The target was the single-stranded DNA-binding protein of Rothia.

Target sequence: MGNLADDPVLRYGPDGKAWVSGRIIENKKDRYDPITKTWVKNENKLVLSYKLSGALAEHFAQSAKKGQRWVITGDLVTREFEKDGVRRSMTEIIGTDAAASVMFGTTSFTRASSGHH

Starting minibinder sequence: SPREARALEQAVEAAKDEEDLEMAYLDFRDFYPDSPLTERFLEALSRSGGNFDLARQLLREAAETYASQ

Backbone model:
Amino acid sequence: MGNLADDPVLRYGPDGKAWVSGRIIENKKDRYDPITKTWVKNENKLVLSYKLSGALAEHFAQSAKKGQRWVITGDLVTREFEKDGVRRSMTEIIGTDAAASVMFGTTSFTRASSGHH
Amino acid sequence: SPREARALEQAVEAAKDEEDLEMAYLDFRDFYPDSPLTERFLEALSRSGGNFDLARQLLREAAETYASQ
């Protein structure tokens, strides 16, 4: 769960299937420092790449905006490649569902059309 | 195919930093594993040496060259 780094940009793969990718940012919880008697801001963030596909991607692209709080559920996947003899590793969530958080705002719902015409 | 060049150009336009370009490479490789443009994508990232602006320039040139063939 976190805030979207950017507006989603809908794309299409070679088979015509819709997909969207981006980053979701979760700020970590602050800690109390009993020595200074102050709250210490946690400067660490979890930044996770996400990917959605199909109708979920289409609906997400129509619904989501930069900075909004969302929950993305799915599977964590790591992919690797080699660049200049150095192994590079990148992890992302392959989302199976996405939900807008109403912690800081409101939403409205519009049913997706179930067919053509 | 023109679709491949367009997909690469869209990935370059959407990218904010080198990490975005690396993720885009992985996506492109998964979509077009046998495309010559996939190999050129990796070559551009290597040649740029982590310079985001140079990487974007090399990728735009690769897409234009591919589309002209």

All structures and outcomes here came from computational prediction, and none was measured in an assay.

## Candidate 1: position 22

The substitution p.Glu22Ile, in the binder's second helix, ranked far worse than the starting design, which remained the parent. Glutamate had formed salt bridges with target Lys83 and Arg88 while lying against Phe81 and Met90. Isoleucine kept the nonpolar contacts but lost both bridges, and binder Glu18, Glu19 and Leu42 also lost contacts. Hydrophobic packing alone apparently could not replace the charge pairing.

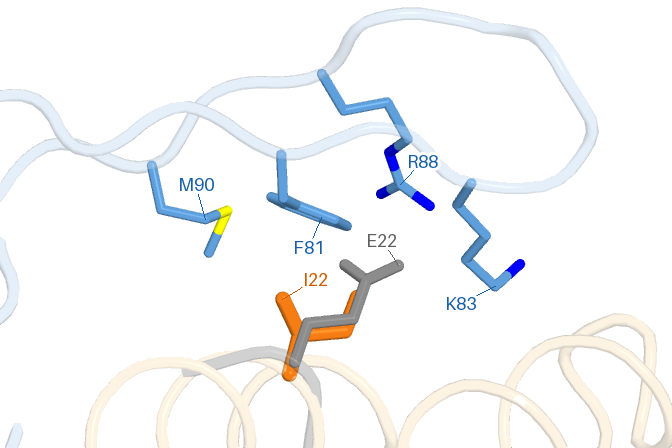
The p.Glu22Ile site, with the old side chain in gray, the new one in orange, and target Phe81, Lys83, Arg88 and Met90 in blue. In every panel, a dashed line is a polar contact in that particular model; the text follows the consensus of the predictions, so the two can differ.

## Candidate 2: positions 2, 10 and 18

The combination p.Pro2Asn + p.Gln10Glu + p.Glu18Tyr ranked better and became the parent. In the binder's first helix, position 2 still made no steady contact and position 10 still only grazed target Arg11. In the second, Tyr18 replaced a salt bridge to target Lys83 with a hydrogen bond, while Glu19 stopped packing against target Arg23. These contacts did not explain the gain, and no single substitution could be credited.

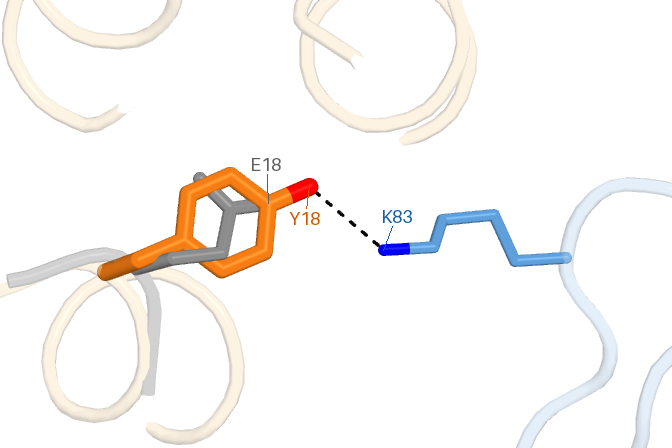
The p.Glu18Tyr substitution beside target Lys83.

## Candidate 3: positions 18, 23 and 27

With p.Tyr18Arg + p.Met23Ile + p.Asp27Glu, the design was expected to be a much weaker binder. It could not be placed on the target with confidence, so its new contacts were unknown. In the parent, Tyr18 had bonded to target Lys83, Met23 had rested on target Met90 and Glu92, and Asp27 had paired with target Lys51 and Arg79. Charge repulsion or altered side-chain shape could have disturbed this face of the second helix.

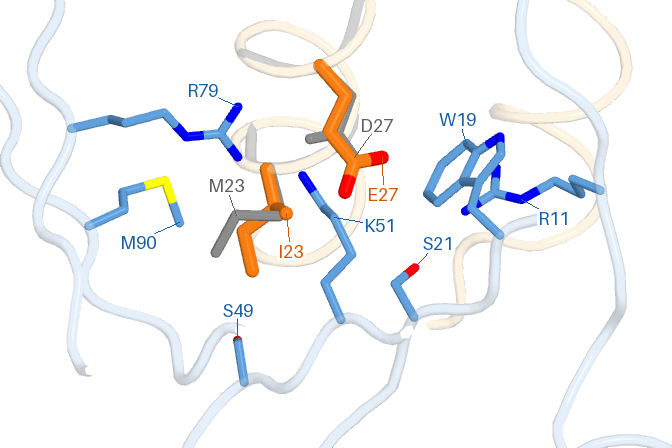
The p.Asp27Glu + p.Met23Ile substitutions laid onto the parent's pose, with target residues including Trp19, Lys51, Arg79 and Met90.

## Candidate 4: positions 19, 22 and 45

The set p.Glu19Leu + p.Glu22Trp + p.Leu45Tyr ranked far below the parent, and no reliable complex emerged. It removed the binder carboxylates that had paired with target Arg23, Lys83 and Arg88, and enlarged a third-helix residue that had only brushed Lys83. Losing acids opposite such a basic surface was a plausible cause, although the added bulk may also have mattered.

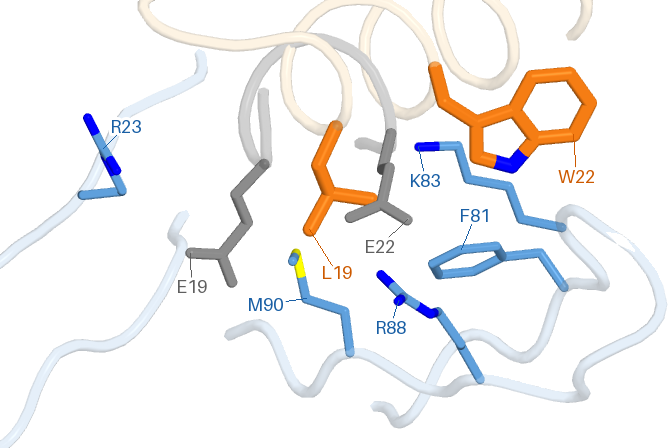
The p.Glu22Trp + p.Glu19Leu substitutions among target Arg23, Phe81, Lys83, Arg88 and Met90.

## Candidate 5: positions 10, 16 and 32

Introducing p.Glu10Asp + p.Lys16Leu + p.Tyr32Lys left the ranking about the same, and the parent was kept. Binder Asp10 now lay against target Arg11 and Tyr12 and hydrogen-bonded to the Tyr12 backbone. Binder Arg3, Arg6 and Ala7 also met that tyrosine. The new loop residues, Leu16 and Lys32, preserved contacts with target Asp6 and Pro14, respectively, while binder Phe31 lost touch with target Gly13. A broader interface thus brought no net benefit.

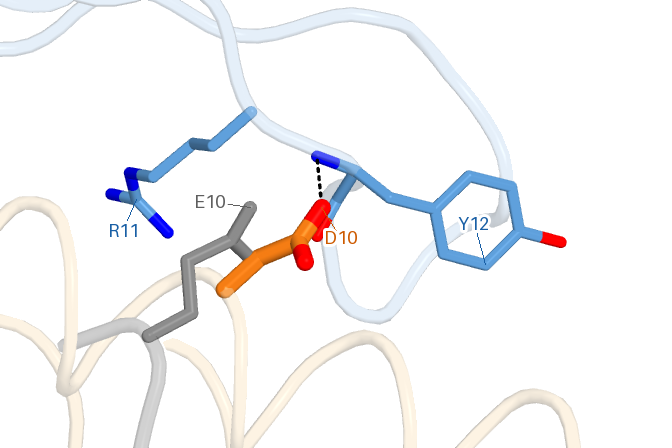
The p.Glu10Asp substitution next to target Arg11 and Tyr12.

## Candidate 6: position 22

A much weaker binder was predicted for p.Glu22Asp. Aspartate retained the salt bridges to target Lys83 and Arg88 and the contact with Met90 but, being one methylene shorter, no longer reached Phe81. The parent's hydrogen bond from Ser46 to target Asp84 also disappeared. Together with the isoleucine result, this suggested that the site needed both the charge and the length of glutamate.

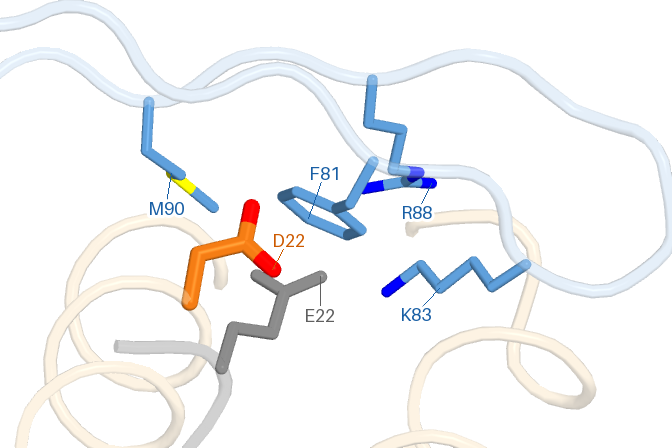
The p.Glu22Asp substitution facing target Phe81, Lys83, Arg88 and Met90.

## Candidate 7: positions 26, 32 and 46

The candidate carrying p.Leu26Trp + p.Tyr32Trp + p.Ser46His ranked far worse and had no dependable placement on the target. Binder Leu26 had nestled among target Arg79, Phe81 and Met90, Tyr32 had leaned on target Pro14, and Ser46 had bonded to target Asp84. Every replacement was larger, so crowding was a reasonable inference, but it could not be traced to one site.

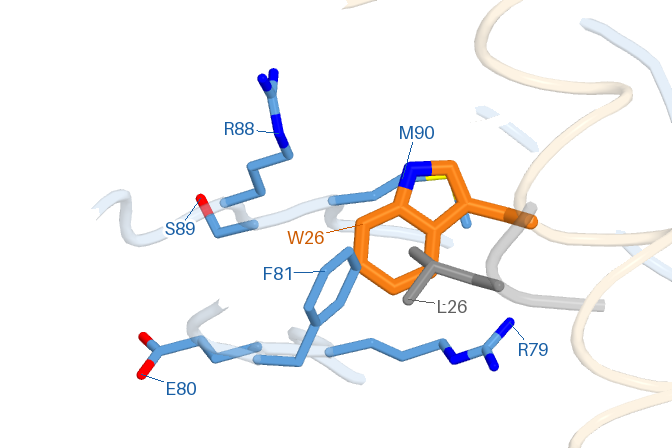
The p.Leu26Trp substitution with target residues including Arg79, Phe81 and Met90.

## Candidate 8: position 4

With p.Glu4Asp, the design ranked level with the parent and was not carried forward. Neither acid at this first-helix position made a lasting target contact. The same shortening that had been so costly at binder position 22 was tolerated here, presumably because the side chain had no partner to reach.

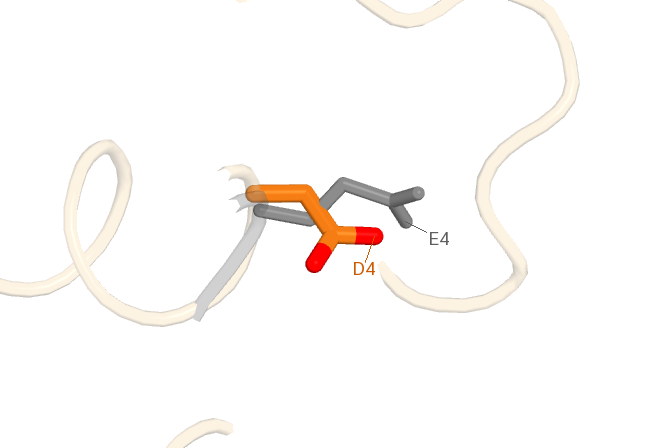
The p.Glu4Asp substitution, with no target residue near enough to be drawn.

## Candidate 9: position 14

The substitution p.Ala14Ile was expected to give a stronger binder, and it joined the parent. Alanine, in the first helix, had scarcely reached target Arg11, whereas isoleucine packed against both Val9 and Arg11. The larger hydrocarbon probably filled space beside the valine and the aliphatic stem of the arginine. The gain came despite a lost contact between binder Met23 and target Glu92.

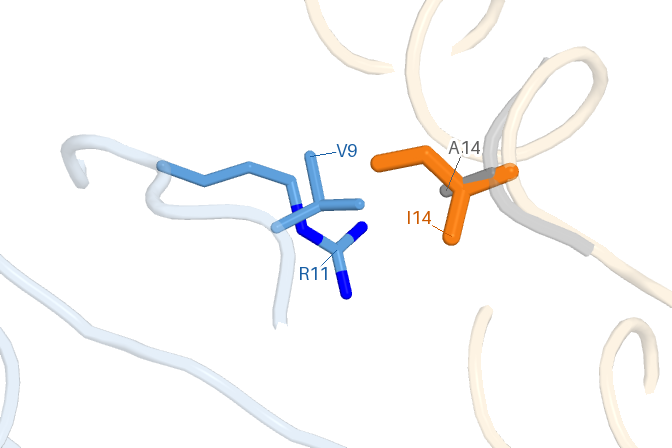
The p.Ala14Ile substitution beside target Val9 and Arg11.

## Candidate 10: position 22

Against the new parent, p.Glu22Leu ranked far worse. Leucine touched only target Met90, giving up the Phe81 contact and the salt bridges to Lys83 and Arg88. Binder Tyr18 lost its hydrogen bond to target Lys83 as well. Like isoleucine, leucine offered nothing to the two basic residues, which strengthened the case for glutamate.

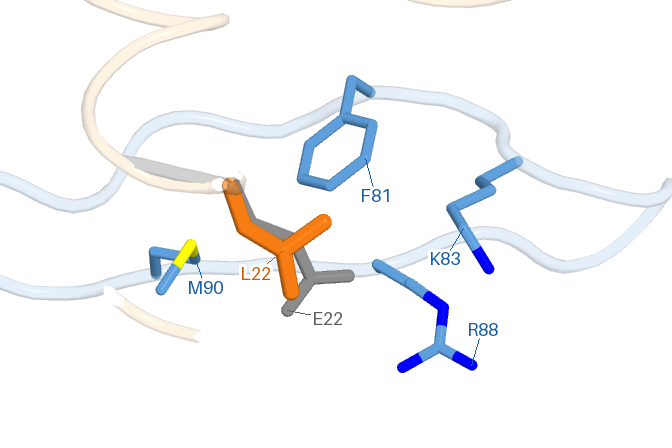
The p.Glu22Leu substitution among target Phe81, Lys83, Arg88 and Met90.

## Candidate 11: positions 3, 42 and 45

Combining p.Arg3Lys + p.Leu42Tyr + p.Leu45Phe gave a design that ranked worse. Binder Lys3 hydrogen-bonded to the backbone of target Pro14, a residue that arginine had packed against. In the third helix, Phe45 took over the packing on target Phe81 and Lys83 that Leu42 had supplied, while Tyr42 only skimmed target Phe81 and Glu82. Binder Tyr18 lost its hydrogen bond. The aromatic pair may have fitted less well, though its effect was not isolated.

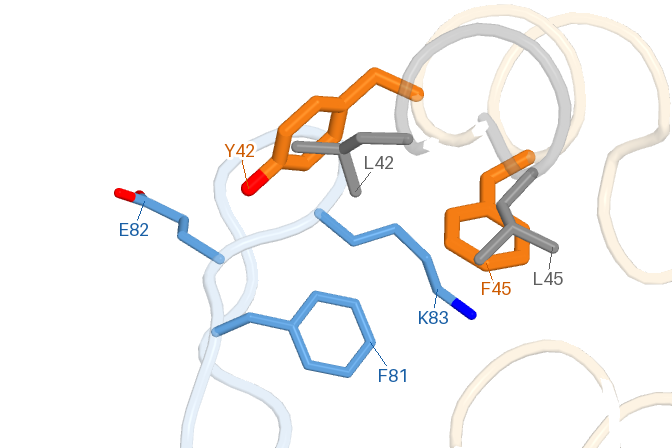
The p.Leu42Tyr + p.Leu45Phe substitutions near target Phe81, Glu82 and Lys83.

## Candidate 12: positions 31, 45 and 46

The set p.Phe31Thr + p.Leu45Met + p.Ser46Val was predicted to be a far weaker binder, and its position on the target was uncertain. Binder Phe31 had covered target Gly13, Pro14 and Trp19, a patch that threonine was probably too small to span. Valine could not reproduce the hydrogen bond from binder Ser46 to target Asp84. Either loss could have contributed, as could the change at the more peripheral Leu45.

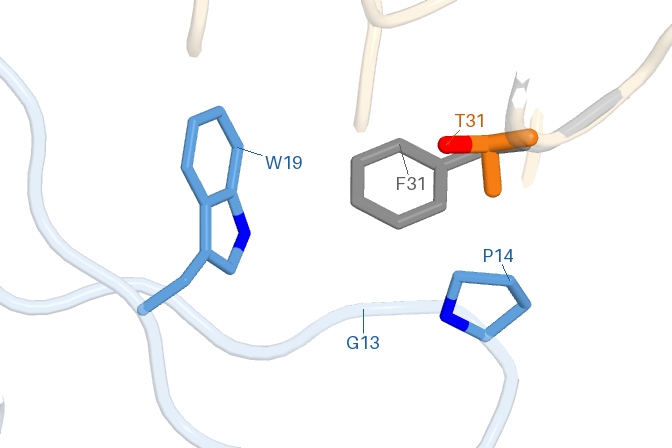
The p.Phe31Thr substitution laid onto the parent's pose, beside target Gly13, Pro14 and Trp19.

## Candidate 13: position 26

On its own, p.Leu26Phe ranked far worse. The ring kept leucine's contacts with target Arg79, Phe81 and Met90 and added Glu80, but the backbone hydrogen bond to Arg79 was gone. Binder Tyr18 and Glu19 lost their interactions, and Asp20 came close to the like-charged target Asp6. The larger side chain seemed to shift the binder, and new bonds from its Ala7 and Glu10 to target Arg11 did not compensate.

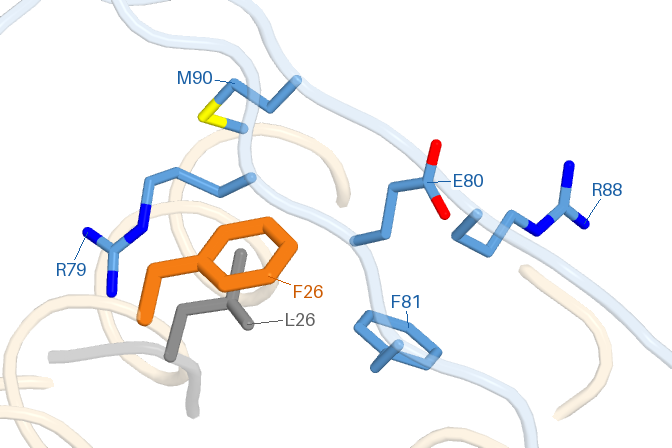
The p.Leu26Phe substitution among target Arg79, Glu80, Phe81, Arg88 and Met90.

## Candidate 14: position 27

Much weaker binding was expected from p.Asp27Tyr, for which no trustworthy complex was obtained. Aspartate had lain against target Trp19 and formed salt bridges with Lys51 and Arg79, despite the nearby negative charge of target Glu92. Tyrosine removed that possible repulsion, but a bulky neutral ring was probably a poor replacement for a small acid between two basic partners.

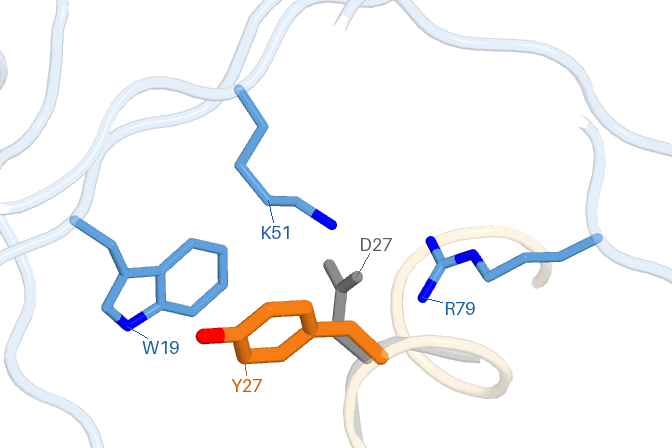
The p.Asp27Tyr substitution laid onto the parent's pose, with target Trp19, Lys51 and Arg79.

## Candidate 15: position 3

The ranking was essentially unchanged by p.Arg3Leu, so the parent kept its arginine. Leucine gave up the contact with target Pro14, while binder Glu22 gained packing against target Arg88. The contact at the start of the first helix therefore appeared dispensable.

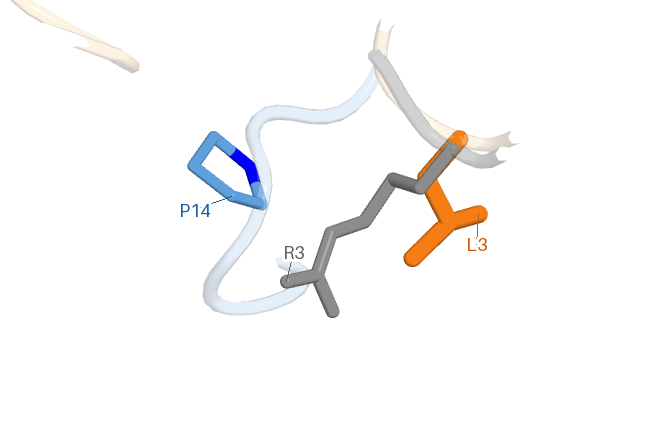
The p.Arg3Leu substitution near target Pro14.

## Candidate 16: position 20

The p.Asp20Gln candidate ranked better and became the parent. In the second helix, a salt bridge to target Arg23 gave way to packing against the same residue, and binder Met23 regained its contact with target Glu92. The bridge may have been redundant, since binder Asp17 and Glu19 also paired with that arginine. Glutamine also suits a helix better than aspartate and would avoid repulsion from target Asp6.

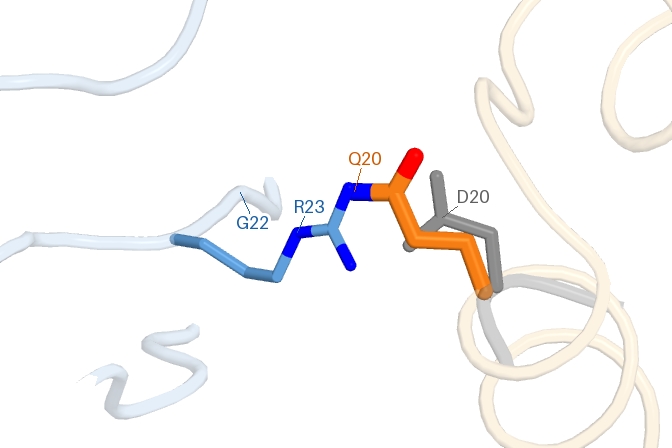
The p.Asp20Gln substitution beside target Gly22 and Arg23.

## Candidate 17: position 26

With p.Leu26Pro, the design ranked far worse and could not be reliably positioned. Leucine had provided packing against target Arg79, Phe81 and Met90, together with a backbone hydrogen bond to Arg79. Proline has less reach and lacks the amide hydrogen used in helical bonding, so it probably distorted the binder's main contact helix.

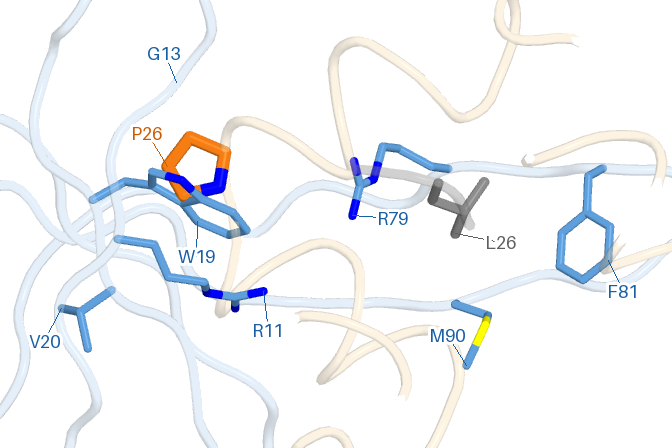
The p.Leu26Pro substitution laid onto the parent's pose, with target residues including Trp19, Arg79, Phe81 and Met90.

## Candidate 18: position 18

The reversion p.Tyr18Glu ranked about the same as the parent, and tyrosine was retained. The hydrogen bond to target Lys83 became a salt bridge again. Either partner apparently satisfied the lysine, which cautioned against attributing the gain in candidate 2 to tyrosine alone.

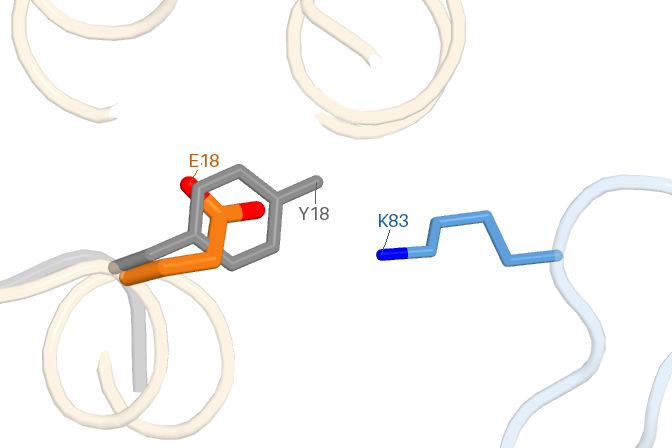
The p.Tyr18Glu substitution next to target Lys83.

## Candidate 19: position 20

A weaker binder was predicted for p.Gln20Val, and glutamine stayed. Valine still packed against target Arg23, and binder Ala7 and Glu10 even gained bonds to target Arg11, so the contacts did not explain the decline. One possibility was that valine, like aspartate, was shorter and less suited to a helix than glutamine.

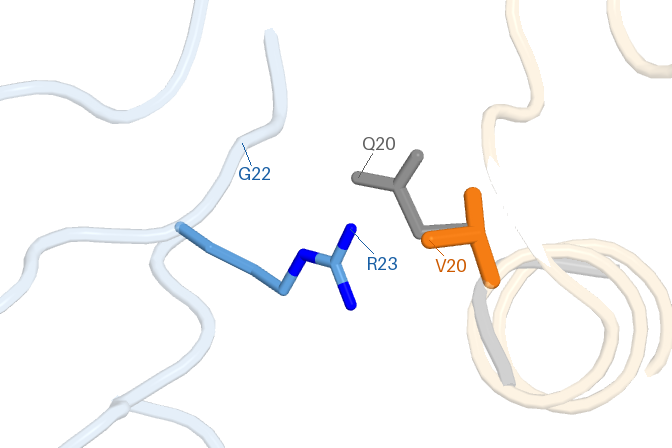
The p.Gln20Val substitution beside target Gly22 and Arg23.

## The resulting design

The best design overall was candidate 16, which carried p.Pro2Asn + p.Gln10Glu + p.Ala14Ile + p.Glu18Tyr + p.Asp20Gln. It ranked far better than the starting design, and its interface was predicted with confidence.

Final sequence: SNREARALEEAVEIAKDYEQLEMAYLDFRDFYPDSPLTERFLEALSRSGGNFDLARQLLREAAETYASQ

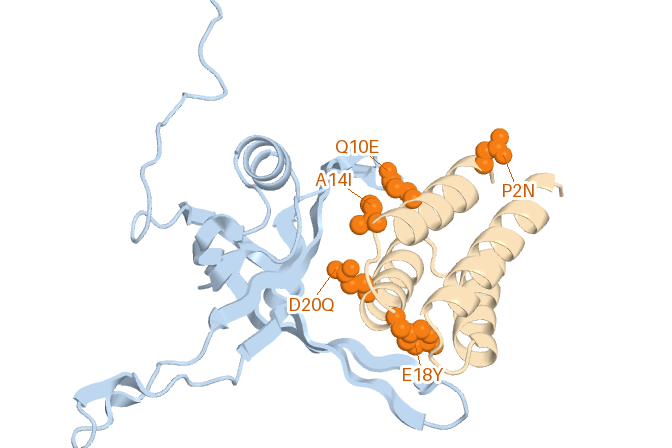
The whole final complex, with the target in pale blue, the binder in pale orange and the side chains that differ from the start as orange spheres.

The predictions favored a binder whose second helix offered acids to the target's basic residues and closely fitted nonpolar groups to its Phe81 and Met90. Binder position 22 called for glutamate, which reached target Lys83 and Arg88 while covering Phe81. Position 26 favored leucine over phenylalanine or proline, and position 27 favored aspartate over tyrosine opposite target Lys51 and Arg79. Binder Met23, Phe31 and Ser46 also lined the interface, but were changed only in combinations, leaving their individual importance uncertain.

The gains traceable to single substitutions lay beside this core: a larger hydrophobic residue, isoleucine, at binder position 14 against target Val9 and Arg11, and a long, neutral, polar one, glutamine, at position 20 against target Arg23. Binder positions 3, 4 and 18 tolerated the single substitutions tried. The predictions argued against shortening or neutralizing Glu22, placing aromatic bulk or proline at the center of the contact helix, and assuming that added contacts alone would improve a design.